The target is a transcriptional regulator from Alphaproteobacteria, possibly just one domain of the protein.

Target sequence: MAAETNDLSDRALSIFSFAAYHHLISGQPISSVVRRDGSGHRADPEGAAEVESRGLATLSDDEITFTEPGVAFVEQVVAAIRQATGR

Starting nanobody (VHH), numbered sequentially along the chain: QVQLVESGGGLVQAGGSLRLSCAASGSISNSYLMGWYRQAPGKQRELVAAIYSTGYISYADSVKGRFTISRDNAKNTVYLQMNSLKPGDTAVYYCNLRQNINGEEERYWGQGTQVTVSS

Predicted structure:
Amino acid sequence: MAAETNDLSDRALSIFSFAAYHHLISGQPISSVVRRDGSGHRADPEGAAEVESRGLATLSDDEITFTEPGVAFVEQVVAAIRQATGR
Amino acid sequence: QVQLVESGGGLVQAGGSLRLSCAASGSISNSYLMGWYRQAPGKQRELVAAIYSTGYISYADSVKGRFTISRDNAKNTVYLQMNSLKPGDTAVYYCNLRQNINGEEERYWGQGTQVTVSS
């Protein structure tokens, strides 16, 4: 299964955006997120399925675990956010 | 290499409380996510509560409002305060710690602590 990031939907990007948030605030790279928090945040199920189908993550009932290409894409999203400010 | 040791489990009557602790052998400040999972006999392990290094917290729907996760980086310890316990909370509770090392997920697990809630 080849990893592909071209033309990812906004629903898929929401999952990477949540991961990027944690990286930016903590300064620590992450390689997984919780799918449901019971408090209001929930990974979009269509987005999660798309991310898995592209080889960017594997899914369990509770978790999205990024593959090596998926982690690399989280890093690209972080870099792009920083770039928007000249960083 | 991180070793995790859970404590605080036991037998309690429904409506009671327990406080679980998870002591890590090293600093937890570099772990992006820590959590508690549980597994009842014949069931799959399920996430109970997780706390990100950012302070963001996730709870399973079944424990929301009754359980509170917290962490103390100075003591390298994660806690789970469990209130209003129900027989359905009976399980072995496991502490979990996650790190990203060179782009790869690393997970460390404790041995588990038994929680038994009698009616």
């Amino acid at each position: 299964m080849a990893a592909e990031t071209n033309d990812l939907s906004d629903r898929a990007l929401s999952i990477f955006s949540f991961a990027a948030y944690h990286h930016l605030i903590s300064g620590q790279p992450i390689s997984s997120v919780v799918r449901r928090d019971g408090s209001g945040h929930r990974a979009d199920p269509e987005g999660a399925a798309e991310v898995e189908s592209r080889g960017l993550a594997t899914l369990s009932d509770d978790e999205i675990t990024f593959t090596e290409p998926g982690v690399a894409f989280v890093e690209q999203v972080v870099a792009a956010i920083r770039q928007a400010t000249g960083r | 290499q991180v070793q995790l040791v859970e404590s605080g489990g036991g037998l309690v009557q429904a409506g009671g409380s327990l406080r679980l602790s998870c002591a890590a052998s090293g600093s937890i400040s570099n772990s992006y996510l820590m959590g508690w999972y549980r597994q009842a006999p014949g069931k799959q392990r399920e996430l109970v509560a997780a706390i990100y290094s950012t302070g963001y917290i996730s709870y399973a729907d079944s424990v929301k409002g009754r359980f509170t996760i917290s962490r103390d980086n100075a003591k390298n310890t994660v806690y789970l305060q469990m209130n209003s316990l129900k027989p359905g909370d009976t399980a072995v509770y496991y502490c979990n710690l996650r790190q990203n090392i060179n782009g790869e997920e690393e997970r460390y697990w404790g041995q588990g602590t038994q929680v038994t809630v009698s009616s």

All structures and outcomes here were computed, with each effect inferred by comparing predicted interfaces, and none was measured.

The first design carried Q99Y in the binder's CDR3, and it ranked better than the start. Gln99 had only grazed the target's Ser31, and the tyrosine made no lasting contact with the target at all. Elsewhere, the backbone of binder Asn30 gained a hydrogen bond to target Gln28, while binder Asn100 stopped resting against target Ile30. These shifts do not clearly explain the gain, which may have come from an indirect effect on the loop. This design became the running best.

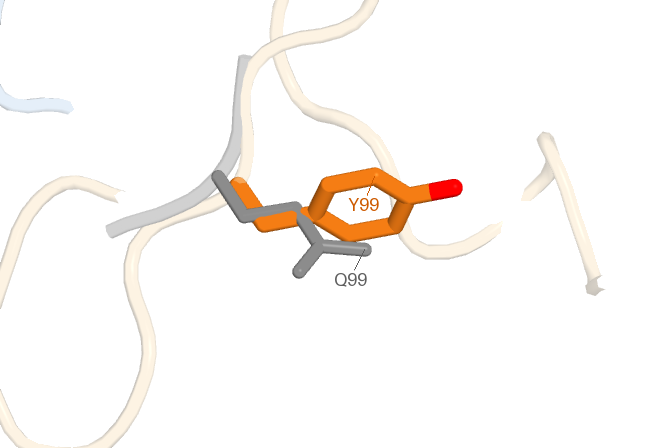
Q99Y, with no target residue near enough to draw; close-ups show the old side chain in gray, the new one in orange and target residues in blue. Each close-up shows one of several predicted models, with close polar atoms joined by dashes; the text goes by what most predictions agree on, which may be fewer bonds.

With S58R in CDR2, the design ranked worse than the running best. Ser58 had sat against the target's Val34 and Asp37 and hydrogen-bonded to the backbone of Arg36. Arginine reached farther, forming a salt bridge with Asp37 and a hydrogen bond to the backbone of His41. But binder Tyr56 lost its hydrogen bond and packing with Asp37, and binder Lys64 lost its hydrogen bond to the target's Gly38 backbone. The long side chain seems to have won its salt bridge at its neighbours' expense, and it was not kept.

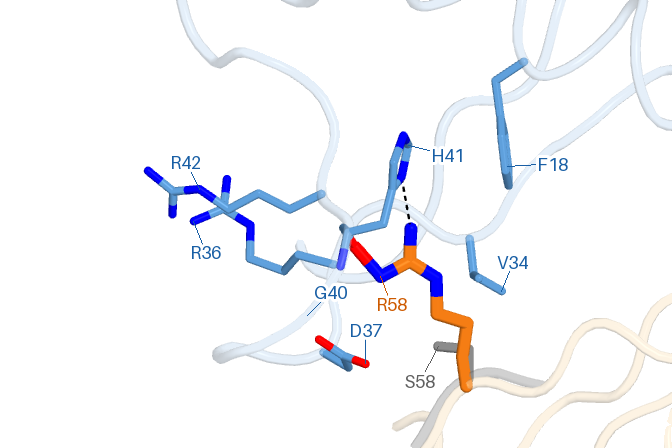
S58R with the target's Phe18, Val34, Arg36, Asp37, His41 and Arg42.

T54S+R98K, pairing a CDR2 substitution with one in CDR3, ranked better. Ser54, a methyl group smaller than threonine, kept the hydrogen bond to target His22 and still lay against His22 and Ile25 in the target's helix. Lys98 preserved the salt bridge to target Glu63 but gave up arginine's hydrogen bond to target Ser32. Around them, binder Tyr32 settled against target Ser32, binder Tyr52 met target Val34, and binder Ser53 hydrogen-bonded to target Ser26, though some other contacts dropped away, including the recent one from Asn30. Slimmer side chains with the same chemistry may have let the surfaces fit more closely, but neither substitution can be credited alone. Both were carried forward.

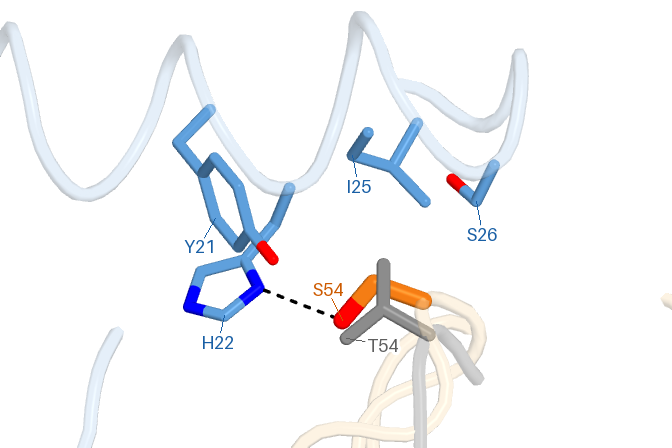
T54S beside the target's Tyr21, His22, Ile25 and Ser26.

Next came S58A, which ranked better than the running best. By this point the binder's Ser58 no longer hydrogen-bonded to the target and simply leaned on its Val34 and Asp37, something alanine did too. Binder Tyr56 regained its packing against Asp37 while losing a hydrogen bond to the His41 backbone. Binder Tyr59 formed a backbone-to-backbone hydrogen bond with Asp37, and binder Lys64 bonded to target Ser39. A partly buried hydroxyl without a partner is costly, so removing it plausibly helped this target loop nestle against CDR2. Ala58 joined the running best.

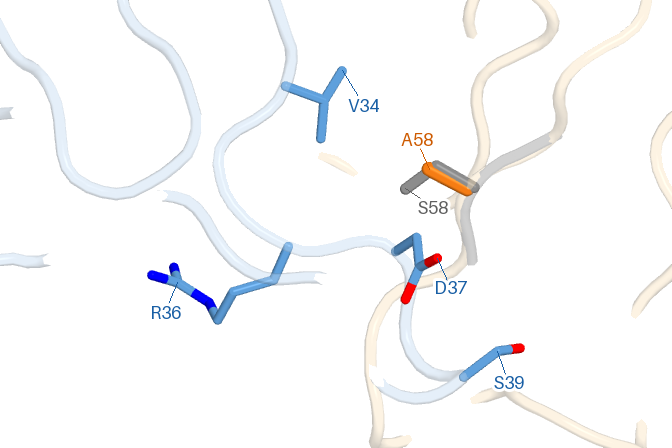
S58A with the target's Val34, Arg36, Asp37 and Ser39.

Y32D, in CDR1, ranked far worse. The binder's Tyr32 had lain along the target's Ile30, Ser31 and Ser32, hydrogen-bonding to the backbone of both serines and to the side chain of Ser32. Aspartate still touched Ile30 and bonded to Ser31, but it no longer reached Ser32. In CDR3, Lys98 picked up a hydrogen bond to that serine, while Glu105 and Arg107 lost theirs to target Ser31 and Thr65. A short, charged group was apparently a poor replacement for a broad ring on this uncharged stretch.

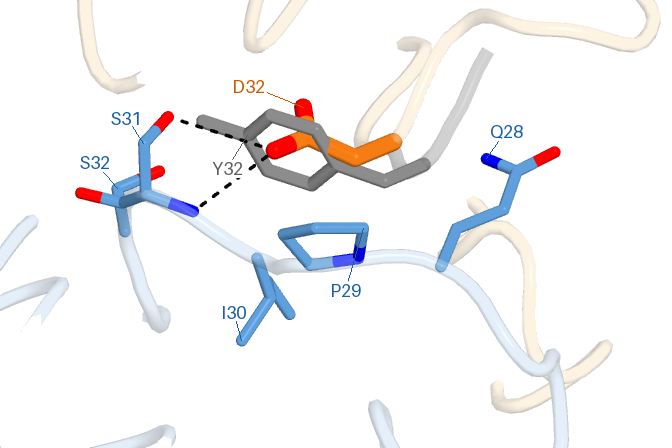
Y32D alongside target residues Gln28 through Ser32.

The opposite charge at that position, Y32R, also ranked far worse. The prediction could not place this binder reliably, so there were no new contacts to interpret. Arginine is long and can donate hydrogen bonds, but its flexible, charged chain presumably could not reproduce the way tyrosine lay along the target's Ile30, Ser31 and Ser32.

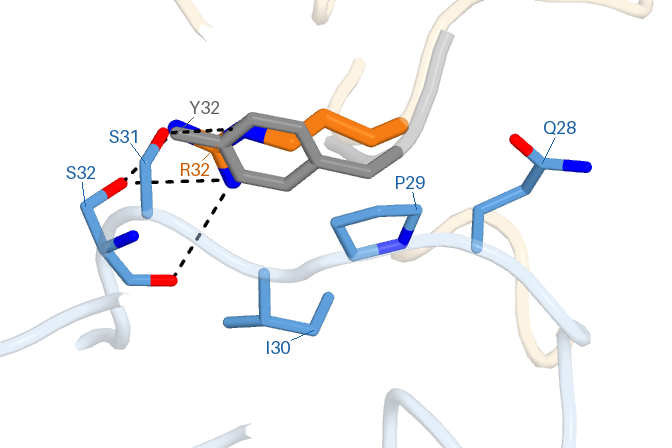
Y32R and the target segment from Gln28 to Ser32.

The design with Y32F ranked worse than the running best, by a smaller margin than the charged replacements. Phenylalanine kept the packing against target Ile30, Ser31 and Ser32 but made none of tyrosine's hydrogen bonds. Binder Glu105 gained a bond to target Ser32, and the backbone link between binder Tyr59 and target Asp37 disappeared. Because the two side chains differ only by a hydroxyl, the comparison suggests that the ring supplied much of this position's value and the hydroxyl added to it. Tyr32 stayed.

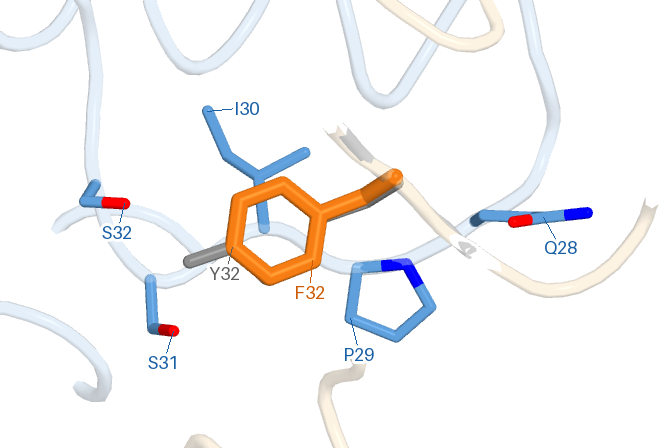
Y32F near the target's Gln28, Pro29, Ile30, Ser31 and Ser32.

Combining CDR1 and CDR2 substitutions in Y32L+S53D gave a design that ranked far worse. No dependable binding arrangement emerged. Leucine removed both the ring and the hydroxyl that had engaged the target's Ile30 to Ser32, while aspartate put a charge where binder Ser53 had hydrogen-bonded to target Ser26. The earlier results make the loss of Tyr32 a likely contributor, but the two effects cannot be separated.

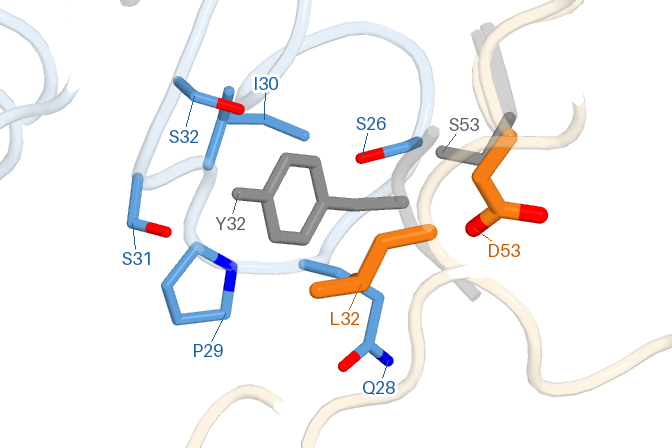
Y32L+S53D with the target's Ser26 and Gln28 through Ser32.

I57T in CDR2 left the ranking about the same. Isoleucine and threonine both merely brushed target Asp37, so this side chain appeared to have little part in the interface. Binder Tyr52 did lose its packing against target Val33 and Val34, and binder Ser54 its hydrogen bond to target His22, a reminder that individual modelled contacts can come and go without moving the outcome. The running best kept Ile57.

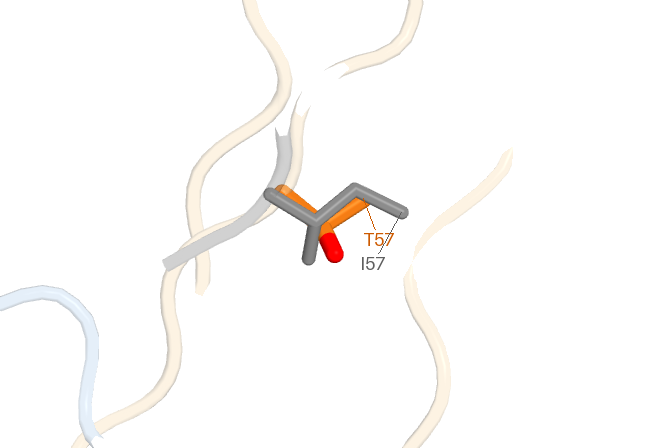
I57T, with no target residue close enough to be drawn.

Y32N put a neutral polar side chain in CDR1 and ranked far worse. Asparagine touched target Ile30 and hydrogen-bonded to the backbone of Pro29, abandoning tyrosine's contacts with Ser31 and Ser32. Binder Leu33 and Glu105 found new contacts with target Val34 and Ser32, respectively, but binder Arg107 lost its salt bridge to target Glu63. Since an uncharged residue also fared badly, charge alone was unlikely to explain the earlier losses here. The missing aromatic ring was the common thread.

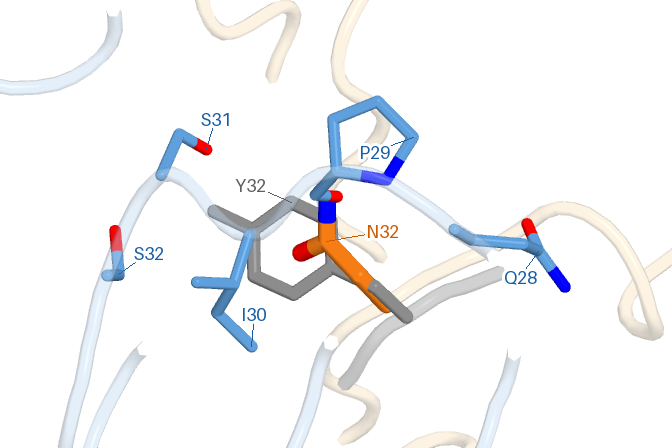
Y32N beside target residues Gln28 to Ser32.

Enlarging a small CDR2 residue with A58V produced a design that ranked worse. Valine touched the same target residues as alanine, Val34 and Asp37, so its extra bulk brought no new partner, and binder Tyr52 lost its packing against Val34. Together with the arginine and serine results, this suggested a tight spot that favored a side chain both small and nonpolar. Ala58 was retained.

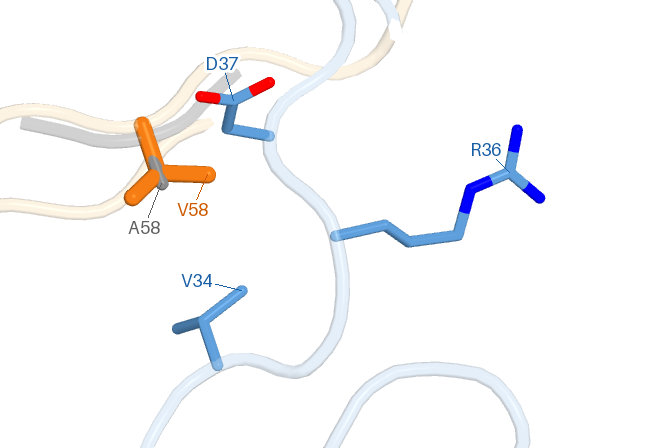
A58V with the target's Val34, Arg36 and Asp37.

R107Y, near the end of CDR3, ranked worse as well. Arg107 had formed a salt bridge with Glu63 and a hydrogen bond with Thr65, both on a strand of the target. Tyrosine made neither and only skimmed target Ser31, Ser32 and Thr65. Binder Glu105 also lost its hydrogen bond to Ser31, and binder Tyr52 its contact with target Val34. This polar, acidic patch seemed to need a positive charge more than an aromatic surface.

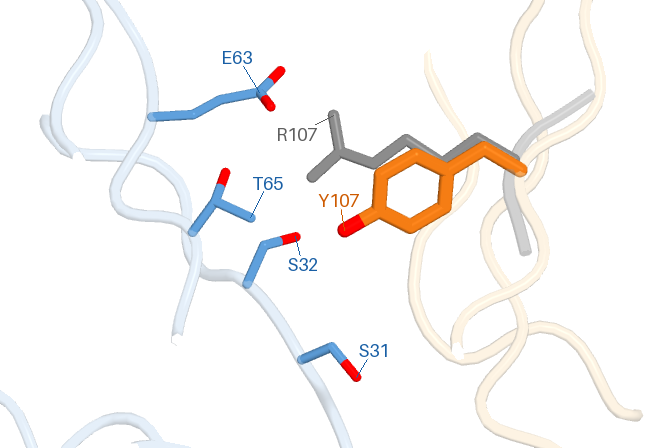
R107Y and the target's Ser31, Ser32, Glu63 and Thr65.

The running best ranked far better than a design carrying Y52Q in CDR2. Tyr52 had bridged the target's helix, at Phe18 and His22, and its strand, at Val33 and Val34, while hydrogen-bonding to the Val34 backbone. Glutamine kept that bond and still touched His22 and Val33, but lost the packing against Phe18 and Val34. Binder Leu33 and Tyr56 came into contact with Val34 as binder Leu47 left it, and the hydrogen bonds from binder Tyr56 to target Asp37 and from binder Glu105 to target Ser31 broke. The preserved backbone bond was not enough, probably because this largely hydrophobic site needed a ring to fill it.

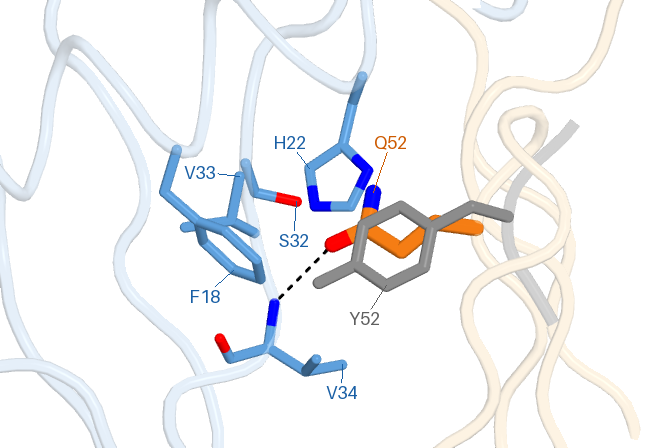
Y52Q among the target's Phe18, His22, Ser32, Val33 and Val34.

K98Y in CDR3 ranked far worse than the running best. Tyrosine lay against target Glu63 and hydrogen-bonded to it, but the lysine's salt bridge was gone, and a new bond from binder Ser53 to target Gln28 did not compensate. Both arginine and lysine had paired with Glu63 from this position, so the likeliest reading is that the positive charge mattered, although the ring's bulk may also have been unwelcome.

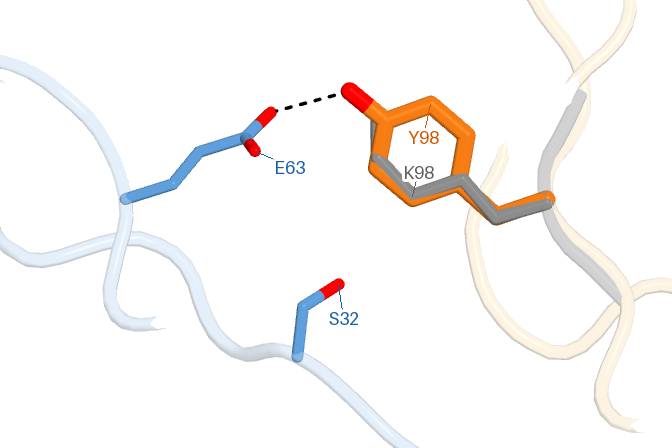
K98Y with the target's Ser32 and Glu63.

For Y52L in CDR2, the ranking was also far worse. The binder was modelled in a different pose, with Leu52 against the target's Glu50 and Ser53, away from the site that tyrosine had occupied between Phe18, His22, Val33 and Val34. Binder Leu47 lost its contact with Val34, and CDR3 lost the Glu105 hydrogen bond to target Ser31 and the Arg107 salt bridge to target Glu63. Glutamine had offered hydrogen bonding and leucine offered hydrophobicity, yet neither replaced tyrosine, which suggests that its flat shape and combination of properties helped anchor the pose.

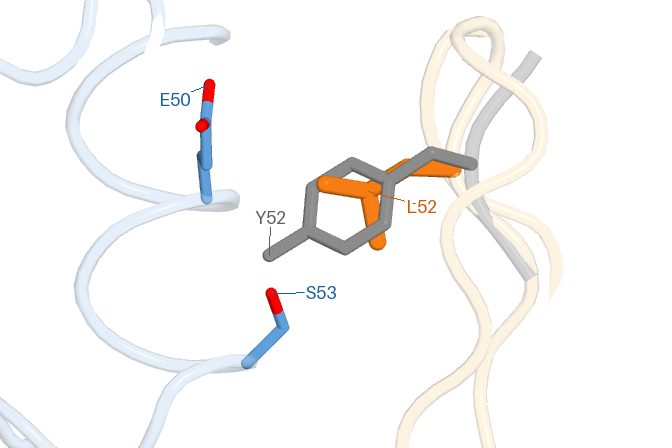
Y52L with the target's Glu50 and Ser53, shown with the old binder laid onto the new pose.

Two CDR2 substitutions together, Y52R+A58P, ranked far worse and yielded no trustworthy model of the complex. Arginine brought a charge to the position that had faced target Phe18, Val33 and Val34. Proline, replacing the alanine beside target Val34 and Asp37, removed a backbone hydrogen-bond donor and could have distorted the binder's strand. Either might have been disruptive, and this design could not apportion the blame.

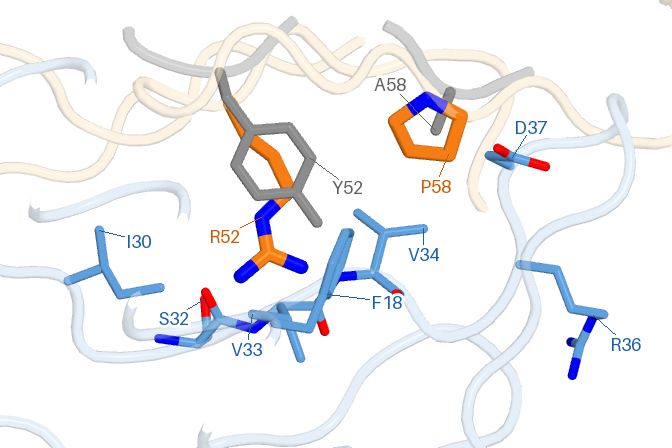
Y52R+A58P laid onto the earlier design's pose, with the target's Phe18, Ile30, Ser32, Val33, Val34, Arg36 and Asp37.

The best design overall carried T54S+S58A+R98K+Q99Y. It ranked far better than the starting nanobody, and its interface was predicted with confidence.

Final sequence: QVQLVESGGGLVQAGGSLRLSCAASGSISNSYLMGWYRQAPGKQRELVAAIYSSGYIAYADSVKGRFTISRDNAKNTVYLQMNSLKPGDTAVYYCNLKYNINGEEERYWGQGTQVTVSS

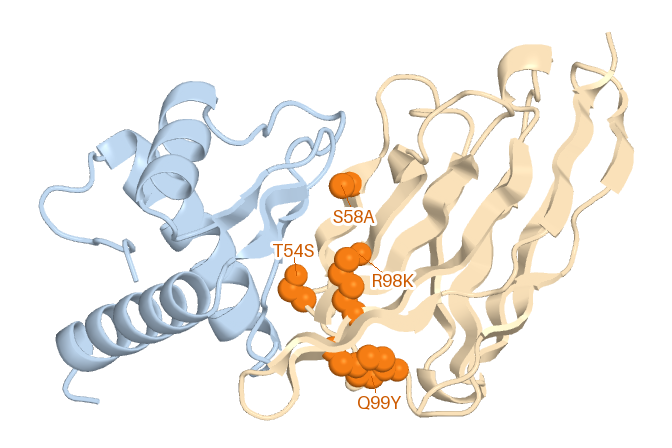
The whole final complex, with the target in pale blue, the binder in pale orange and the side chains that differ from the start as orange spheres.

Against this target, the predictions favor a binder anchored by two tyrosines. Tyr32 lies along the target's Ile30 to Ser32, where both ring and hydroxyl appear to count, and Tyr52 fills the site formed by the target's Phe18, His22, Val33 and Val34. They also favor positive charges at binder positions 98 and 107, facing target Glu63, and a small nonpolar alanine at 58, which leaves room for binder Tyr56 and Tyr59 to engage target Asp37. A small hydroxyl side chain at 54 suits target His22, though serine there was only tested together with Lys98. Tyrosine at 99 was favored without a clear structural reason, and position 57 tolerated threonine.

The changes to avoid, by the same predictions, are removing either anchoring tyrosine, trading the charges near Glu63 for aromatic rings, and adding bulk at position 58, even when the larger side chain makes a salt bridge of its own.